Shaping a Minibinder for a Histidine Phosphatase

The target is a histidine phosphatase family protein from Streptosporangiales: MTPDRAGTGHGRRLLVLRHAKAESGLGLADVERPLAKRGKKDASAAGRWLRAAGMPIGLVVCSPALRARQTWAAAAAELAESGAGGDVPVRYDDRLYRNTVESLGEVVRETDDEVDSLLLVGHNPSVQQLVATLIADADPVEGFPTCALALVEFTEPWAALAEDAGRLAQFWTPSHGQRGSVSSPAVPRDR

The starting binder is a helical protein of 65 residues: SREELEKELELLLGQLMEAANDYMEVYQEGKGKKFSEEDIGFLKSYAQRQEELIAEIKEVIKALQ

Here is the predicted structure of the unmutated complex.
């Protein structure tokens, strides 16, 4: 059964999260590089923003890289206060770590239609490129820094994901100076 | 096997793209201002990581031949 509520606020939601800032980690395998302290703080802020938005997440697909897993863990801890993030299914998928738009597209198109909201936790440049490919707007936000979070809304089934099929409904970034989530992501004076 | 080498190459290329992206972001945020010692450390580390990744990519490419 597929909830098909095109353009009415009941459509499909793709949340794209770039992992938060990681340590340089020289001497570690890349997959083992952990979040830096700033990254942990930013990931928690992303979780607080998700909680404030009140948006349930039906499935998380996360890169197996430690920095991505820690980003989700920190965000999920904040979501647990609302009951929204505590029991969300999480799948770890190498295709996010492969870091190509094509690999991300495969993951999105395979998503079960019972999932209304999908969260990807991945890496640049592929997550930035995915968002740019999916939205019709010519001028997205000013970049896709670590821990940036984009919400793309579209009305098609996941399997029908296509270029320009979606709208960028929300875009959130942390401040490197501890701005955290923007309290009014729908306010037109964003910068 | 060839399939395993192609998979490894794709992963290494993805890691290289990320390291270059991270380097550029630290640079762009600090240019025109004063780079902190922490930022300089990140720039050096990301440059070294790219060098290491390129060396690994070359080895995989040789094995593909």

The target site is mostly loops, with the basic Arg18, Arg67 and Arg98, the histidines His19 and His123, and exposed Leu26 and Pro125. Each design modifies the parent sequence, meaning the best one so far. All structures and effects on binding are computed estimates, not measurements.

Problem: On the binder's first helix, Lys7 lies near the like-charged target Arg98, while Glu18 hydrogen bonds to target His19 and His123 and pairs with Arg67. What do Lys7 to Glu and Glu18 to Asn do to binding?

Solution: They weaken predicted binding. Glu7 finds no steady partner, and Asn18 only grazes the target. Removing an acid from a basic pocket probably contributes.

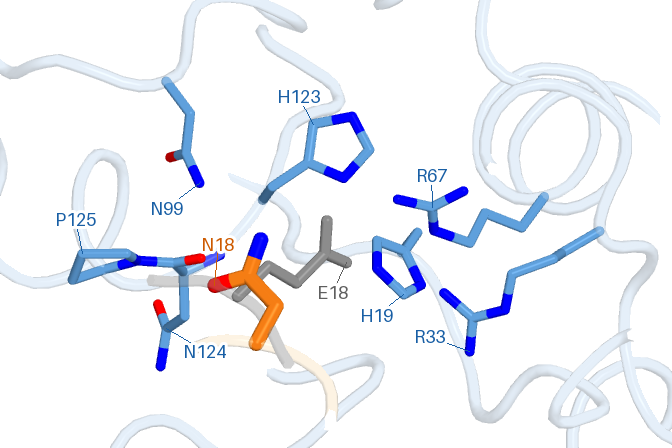
Glu18 to Asn near target His19, Arg67 and His123, with the old side chain gray, the new one orange and target residues blue. Each close-up shows one of several predicted models, with close polar atoms joined by dashes; some don't hold up in repeat predictions, and the text doesn't count them.

Problem: Binder Met17 rests on target Pro125, and Tyr46, on the second helix, brushes target Arg33. True or false: Met17 to Trp with Tyr46 to Trp weakens binding.

Solution: True, predicted binding is much weaker. Both rings find contacts, but the first helix loses its hold on target Arg98 and Asn99, perhaps displaced by the bulk.

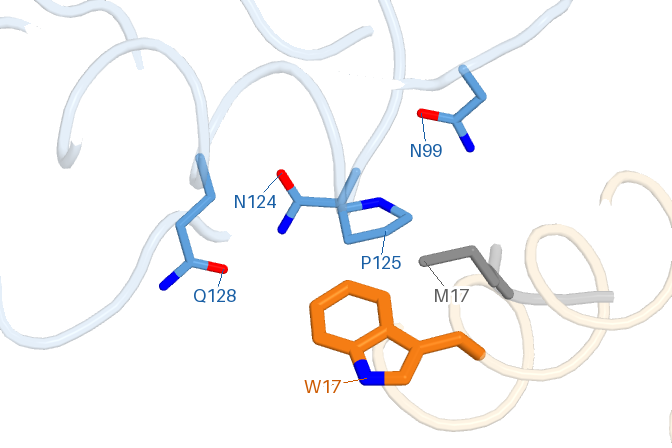
Met17 to Trp near target Asn124 and Pro125.

Problem: Binder Gly14 makes a backbone hydrogen bond to target Asn99, and Gln15 lies against target Tyr97. Would a design with Gly14 to Asp and Gln15 to Val beat the parent sequence?

Solution: Probably not; it is predicted to fall far short, with no reliable bound arrangement. Position 14 may lack room for a side chain, though valine, a poor helix former, could also matter.

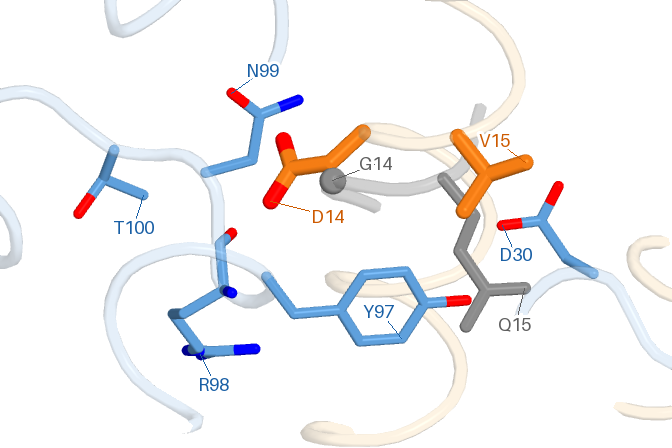
Gly14 to Asp and Gln15 to Val near target Tyr97 and Asn99.

Problem: Binder Glu18 and Asp22 form salt bridges with target Arg67 and Arg18, respectively. What do Glu18 to Arg and Asp22 to Ala do?

Solution: They sharply weaken predicted binding, and the model cannot place the binder with confidence. Removing two acids and adding a positive charge likely conflicts with the target's arginines.

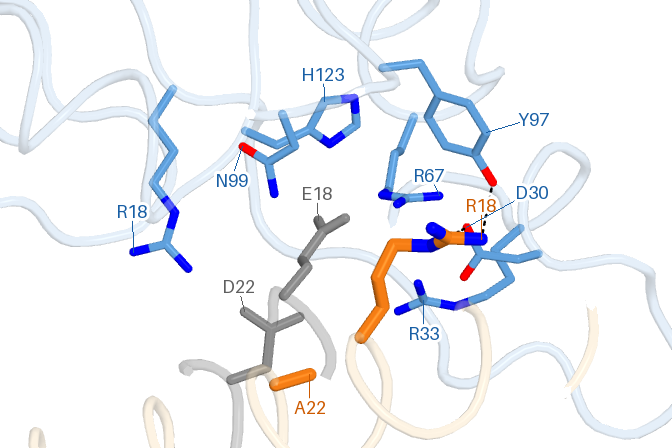
Glu18 to Arg and Asp22 to Ala near target Arg18 and Arg67.

Problem: Binder Val26, on the first helix, has no steady target contact. True or false: Val26 to Glu weakens binding.

Solution: False, predicted binding strengthens. Glu26 forms a salt bridge with target Lys21, and binder Asn21 gains a hydrogen bond to target Arg18. An acid apparently suits this basic neighborhood. This design becomes the parent sequence.

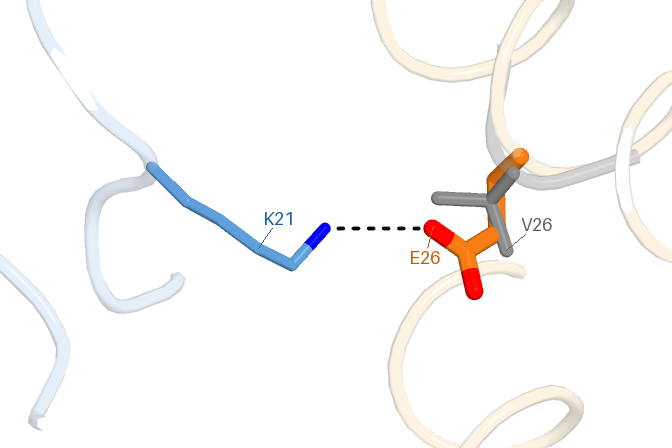
Val26 to Glu beside target Lys21.

Problem: Binder Leu11 contacts target Tyr97 and Arg98, and Gln15 contacts target Asp30 and Tyr97. Would Leu11 to Met with Gln15 to Asn beat the parent sequence?

Solution: Probably not; predicted binding declines. Met11 keeps both partners, but the shorter Asn15 misses Asp30, and binder Asn21 loses its hydrogen bond. Reach may matter at position 15.

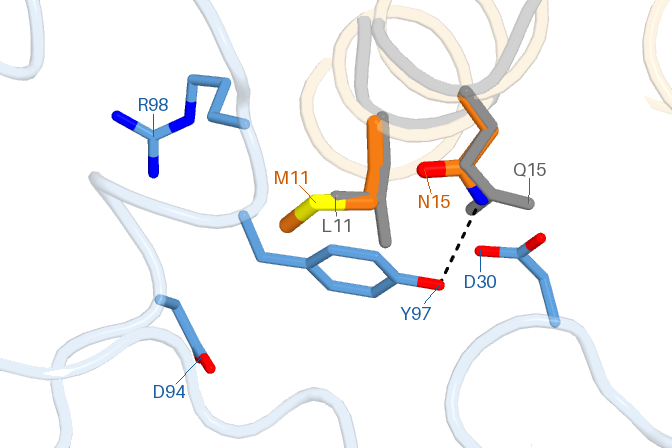
Leu11 to Met and Gln15 to Asn near target Asp30, Tyr97 and Arg98.

Problem: Binder Asn21 hydrogen bonds to target Arg18. What does Asn21 to Tyr do?

Solution: It greatly weakens predicted binding. Tyr21 lies against Arg18 and hydrogen bonds to target Asn124 and Gln128, so the contacts alone do not explain the loss in this sequence.

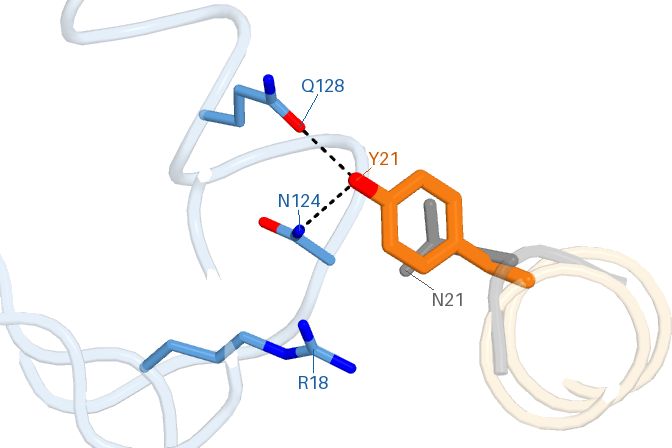
Asn21 to Tyr among target Arg18, Asn124 and Gln128.

Problem: Binder Asp22 pairs with target Arg18, while Glu52, on the second helix, has no steady partner. True or false: Asp22 to Val with Glu52 to Tyr weakens binding.

Solution: True, and the predicted loss is large. Val22 hardly reaches Arg18, and Tyr52 makes no lasting contact. The missing salt bridge is a likely cause.

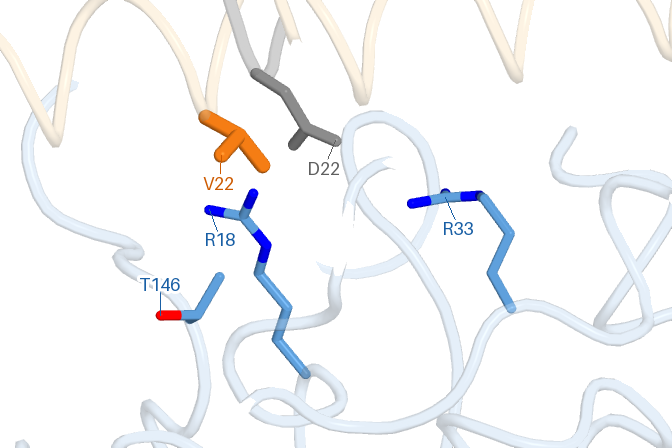
Asp22 to Val near target Arg18 and Arg33.

Problem: Binder Glu26 pairs with target Lys21, which Phe42 on the second helix also touches. Would Glu26 to Asp with Phe42 to Trp beat the parent sequence?

Solution: Probably not; they are predicted to be even, so the parent stays. Asp26 keeps the charge but only skims Lys21, while Trp42 adds contact with target Ser24. The effects may cancel.

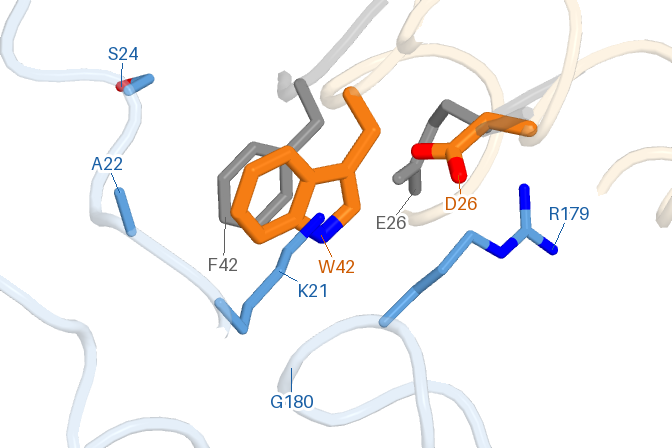
Glu26 to Asp and Phe42 to Trp near target Lys21 and Ser24.

Problem: Binder Met17 rests on target Pro125, and Glu25 pairs with target Arg18. What do Met17 to Val and Glu25 to Gln do?

Solution: They weaken predicted binding. Val17 still touches Pro125, and Gln25 meets target Pro145 but offers Arg18 only a neutral hydrogen bond. Either the lost charge or valine's shorter, branched shape could be responsible.

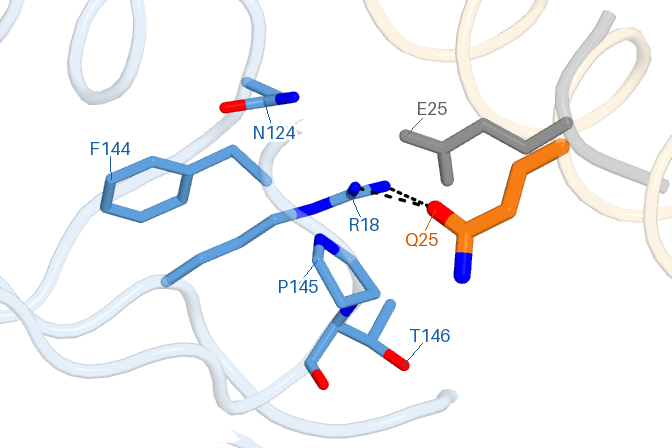
Glu25 to Gln near target Arg18 and Pro145.

Problem: Binder Glu18 engages target His19, Arg67 and His123, and Gln48, on the second helix, touches target Leu26. True or false: Glu18 to Asn with Gln48 to Asn weakens binding.

Solution: True, predicted binding drops steeply. Asn18 trades its partners for the backbone of target Asn124, Asn48 loses Leu26, and binder Arg49 loses its backbone hydrogen bonds. Again, the pocket seems to need an acid.

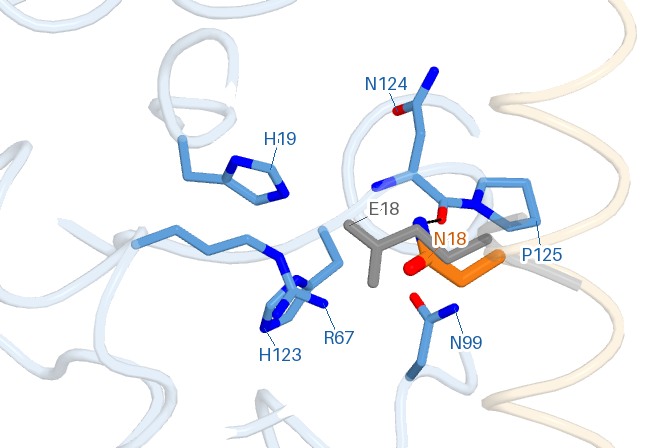
Glu18 to Asn near target Arg67, His123 and Asn124.

Problem: Binder Phe42 leans on target Lys21. Would Phe42 to His beat the parent sequence?

Solution: Probably not; predicted binding is about level, and the parent stays. His42 has no steady contact, suggesting that the ring contributes little here, although a new salt bridge from binder Glu10 to target Arg98 may compensate.

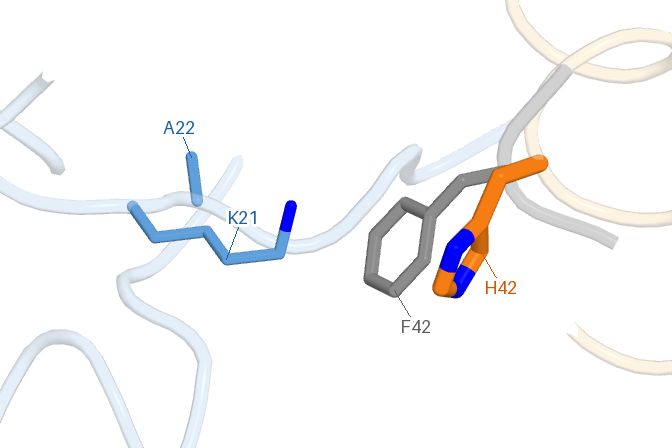
Phe42 to His near target Lys21 and Ala22.

Problem: Binder Glu18 sits among target His19, Arg67 and His123, near the like-charged Asp30, and binder Asn21 bonds to target Arg18. What do Glu18 to Asp and Asn21 to Tyr do?

Solution: They strengthen predicted binding, and both enter the parent sequence. Asp18 keeps the pocket contacts without crowding Asp30, while Tyr21 now rests on target Asn124 and Pro125. Since Tyr21 alone fared badly, Asp18 makes the difference between those two designs, perhaps because a shorter acid lets the helix and ring settle differently.

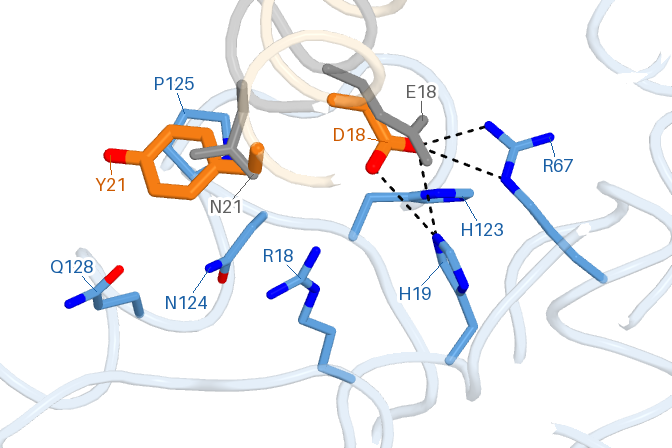
Glu18 to Asp and Asn21 to Tyr near target His19, Arg67, His123 and Pro125.

Problem: Binder Met17 covers target Pro125, and Phe42 now touches target Lys21, Glu23 and Ala36. True or false: Met17 to Glu with Phe42 to His weakens binding.

Solution: True, predicted binding is far weaker. His42 loses those contacts, and Glu17 puts a charge against nonpolar Pro125. The earlier tolerance of His42 points toward Glu17, though Phe42 now has more to lose.

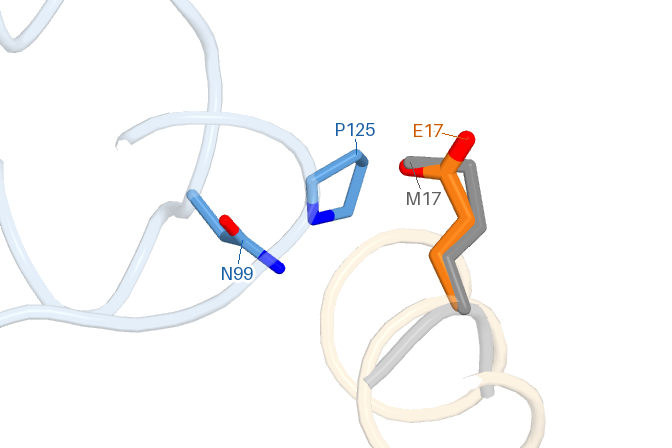
Met17 to Glu near target Asn99 and Pro125.

Problem: Binder Phe42 touches target Lys21, Glu23 and Ala36. Binder Arg49 bonds to the backbone of target Gly25 and Leu28 and pairs with Asp30, but lies near positive Arg33. Would Phe42 to Trp with Arg49 to Lys beat the parent sequence?

Solution: Most likely, yes; predicted binding improves, and both are kept. Trp42 covers the same residues with a larger ring. Lys49 keeps the backbone bonds and gives up Asp30, but avoids Arg33. Broader packing, reduced repulsion or both may help.

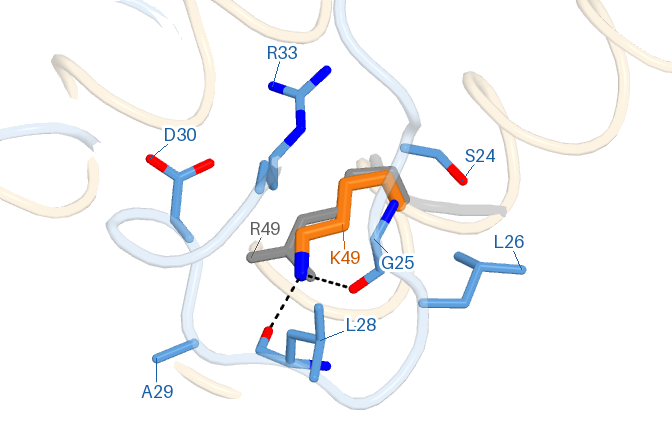
Arg49 to Lys near target Gly25, Leu28, Asp30 and Arg33.

Problem: Binder Tyr21 rests on target Asn124 and Pro125, and Glu29 pairs with target Arg38. What do Tyr21 to Phe and Glu29 to Asp do?

Solution: Nothing notable; predicted binding holds steady, and the parent stays. These contacts all survive, suggesting that the ring and the charge matter more than the hydroxyl or the acid's length.

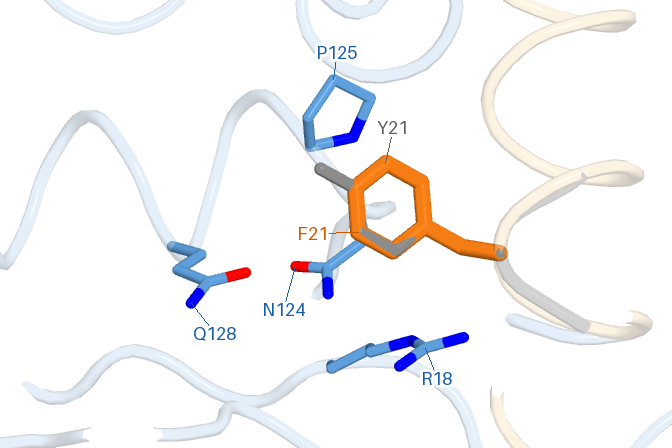
Tyr21 to Phe near target Asn124 and Pro125.

Problem: Binder Tyr21 lies on target Asn124 and Pro125, and Gln48 touches target Leu26. True or false: Tyr21 to Arg with Gln48 to Glu weakens binding.

Solution: True, the predicted loss is severe, and no dependable complex emerges. Arg21 may be repelled by target Arg18, while Glu48 could put a charge beside nonpolar Leu26.

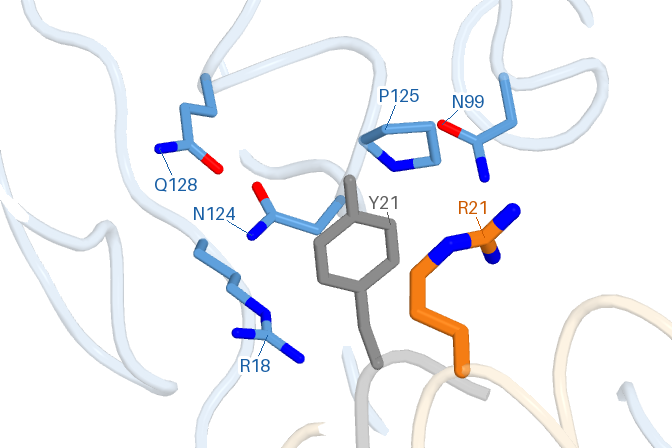
Tyr21 to Arg near target Arg18, Asn124 and Pro125.

The best design carries Glu18 to Asp, Asn21 to Tyr, Val26 to Glu, Phe42 to Trp and Arg49 to Lys. It has a confidently modelled interface and is predicted to bind far better than the start.

Its sequence is: SREELEKELELLLGQLMDAAYDYMEEYQEGKGKKFSEEDIGWLKSYAQKQEELIAEIKEVIKALQ

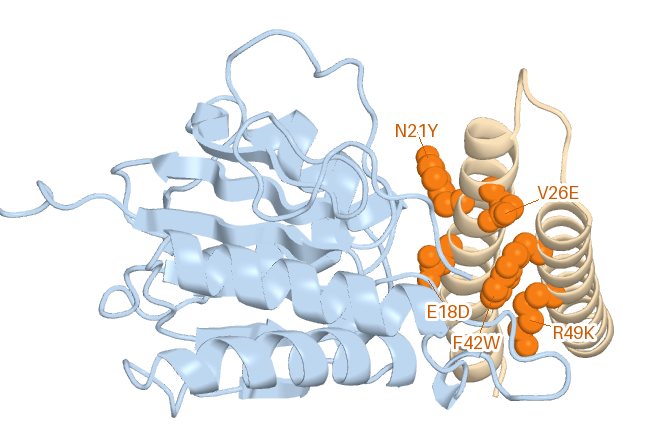
The final complex, with the target pale blue, the binder pale orange and side chains that differ from the start as orange spheres.

The predictions favor an acidic face on the binder's first helix: Asp18 in the target's His19, Arg67 and His123 pocket, acids at 22 and 25 for target Arg18, Glu26 for target Lys21, and either acid at 29 for target Arg38. Around these, they favor Gly14 against target Asn99, Gln15 on target Tyr97, and Met17 plus a Tyr or Phe at 21 over target Pro125, with that ring favored only alongside Asp18.

On the second helix, they favor Trp42 together with Lys49, which holds the backbone of the target's Gly25 to Leu28 loop, and retaining Gln48 against target Leu26. Although most replacements come in pairs, the predictions argue against neutralizing the acids at 18, 22 and 25, putting positive charge at 18 or 21, enlarging Gly14, or placing bulk or charge at 17.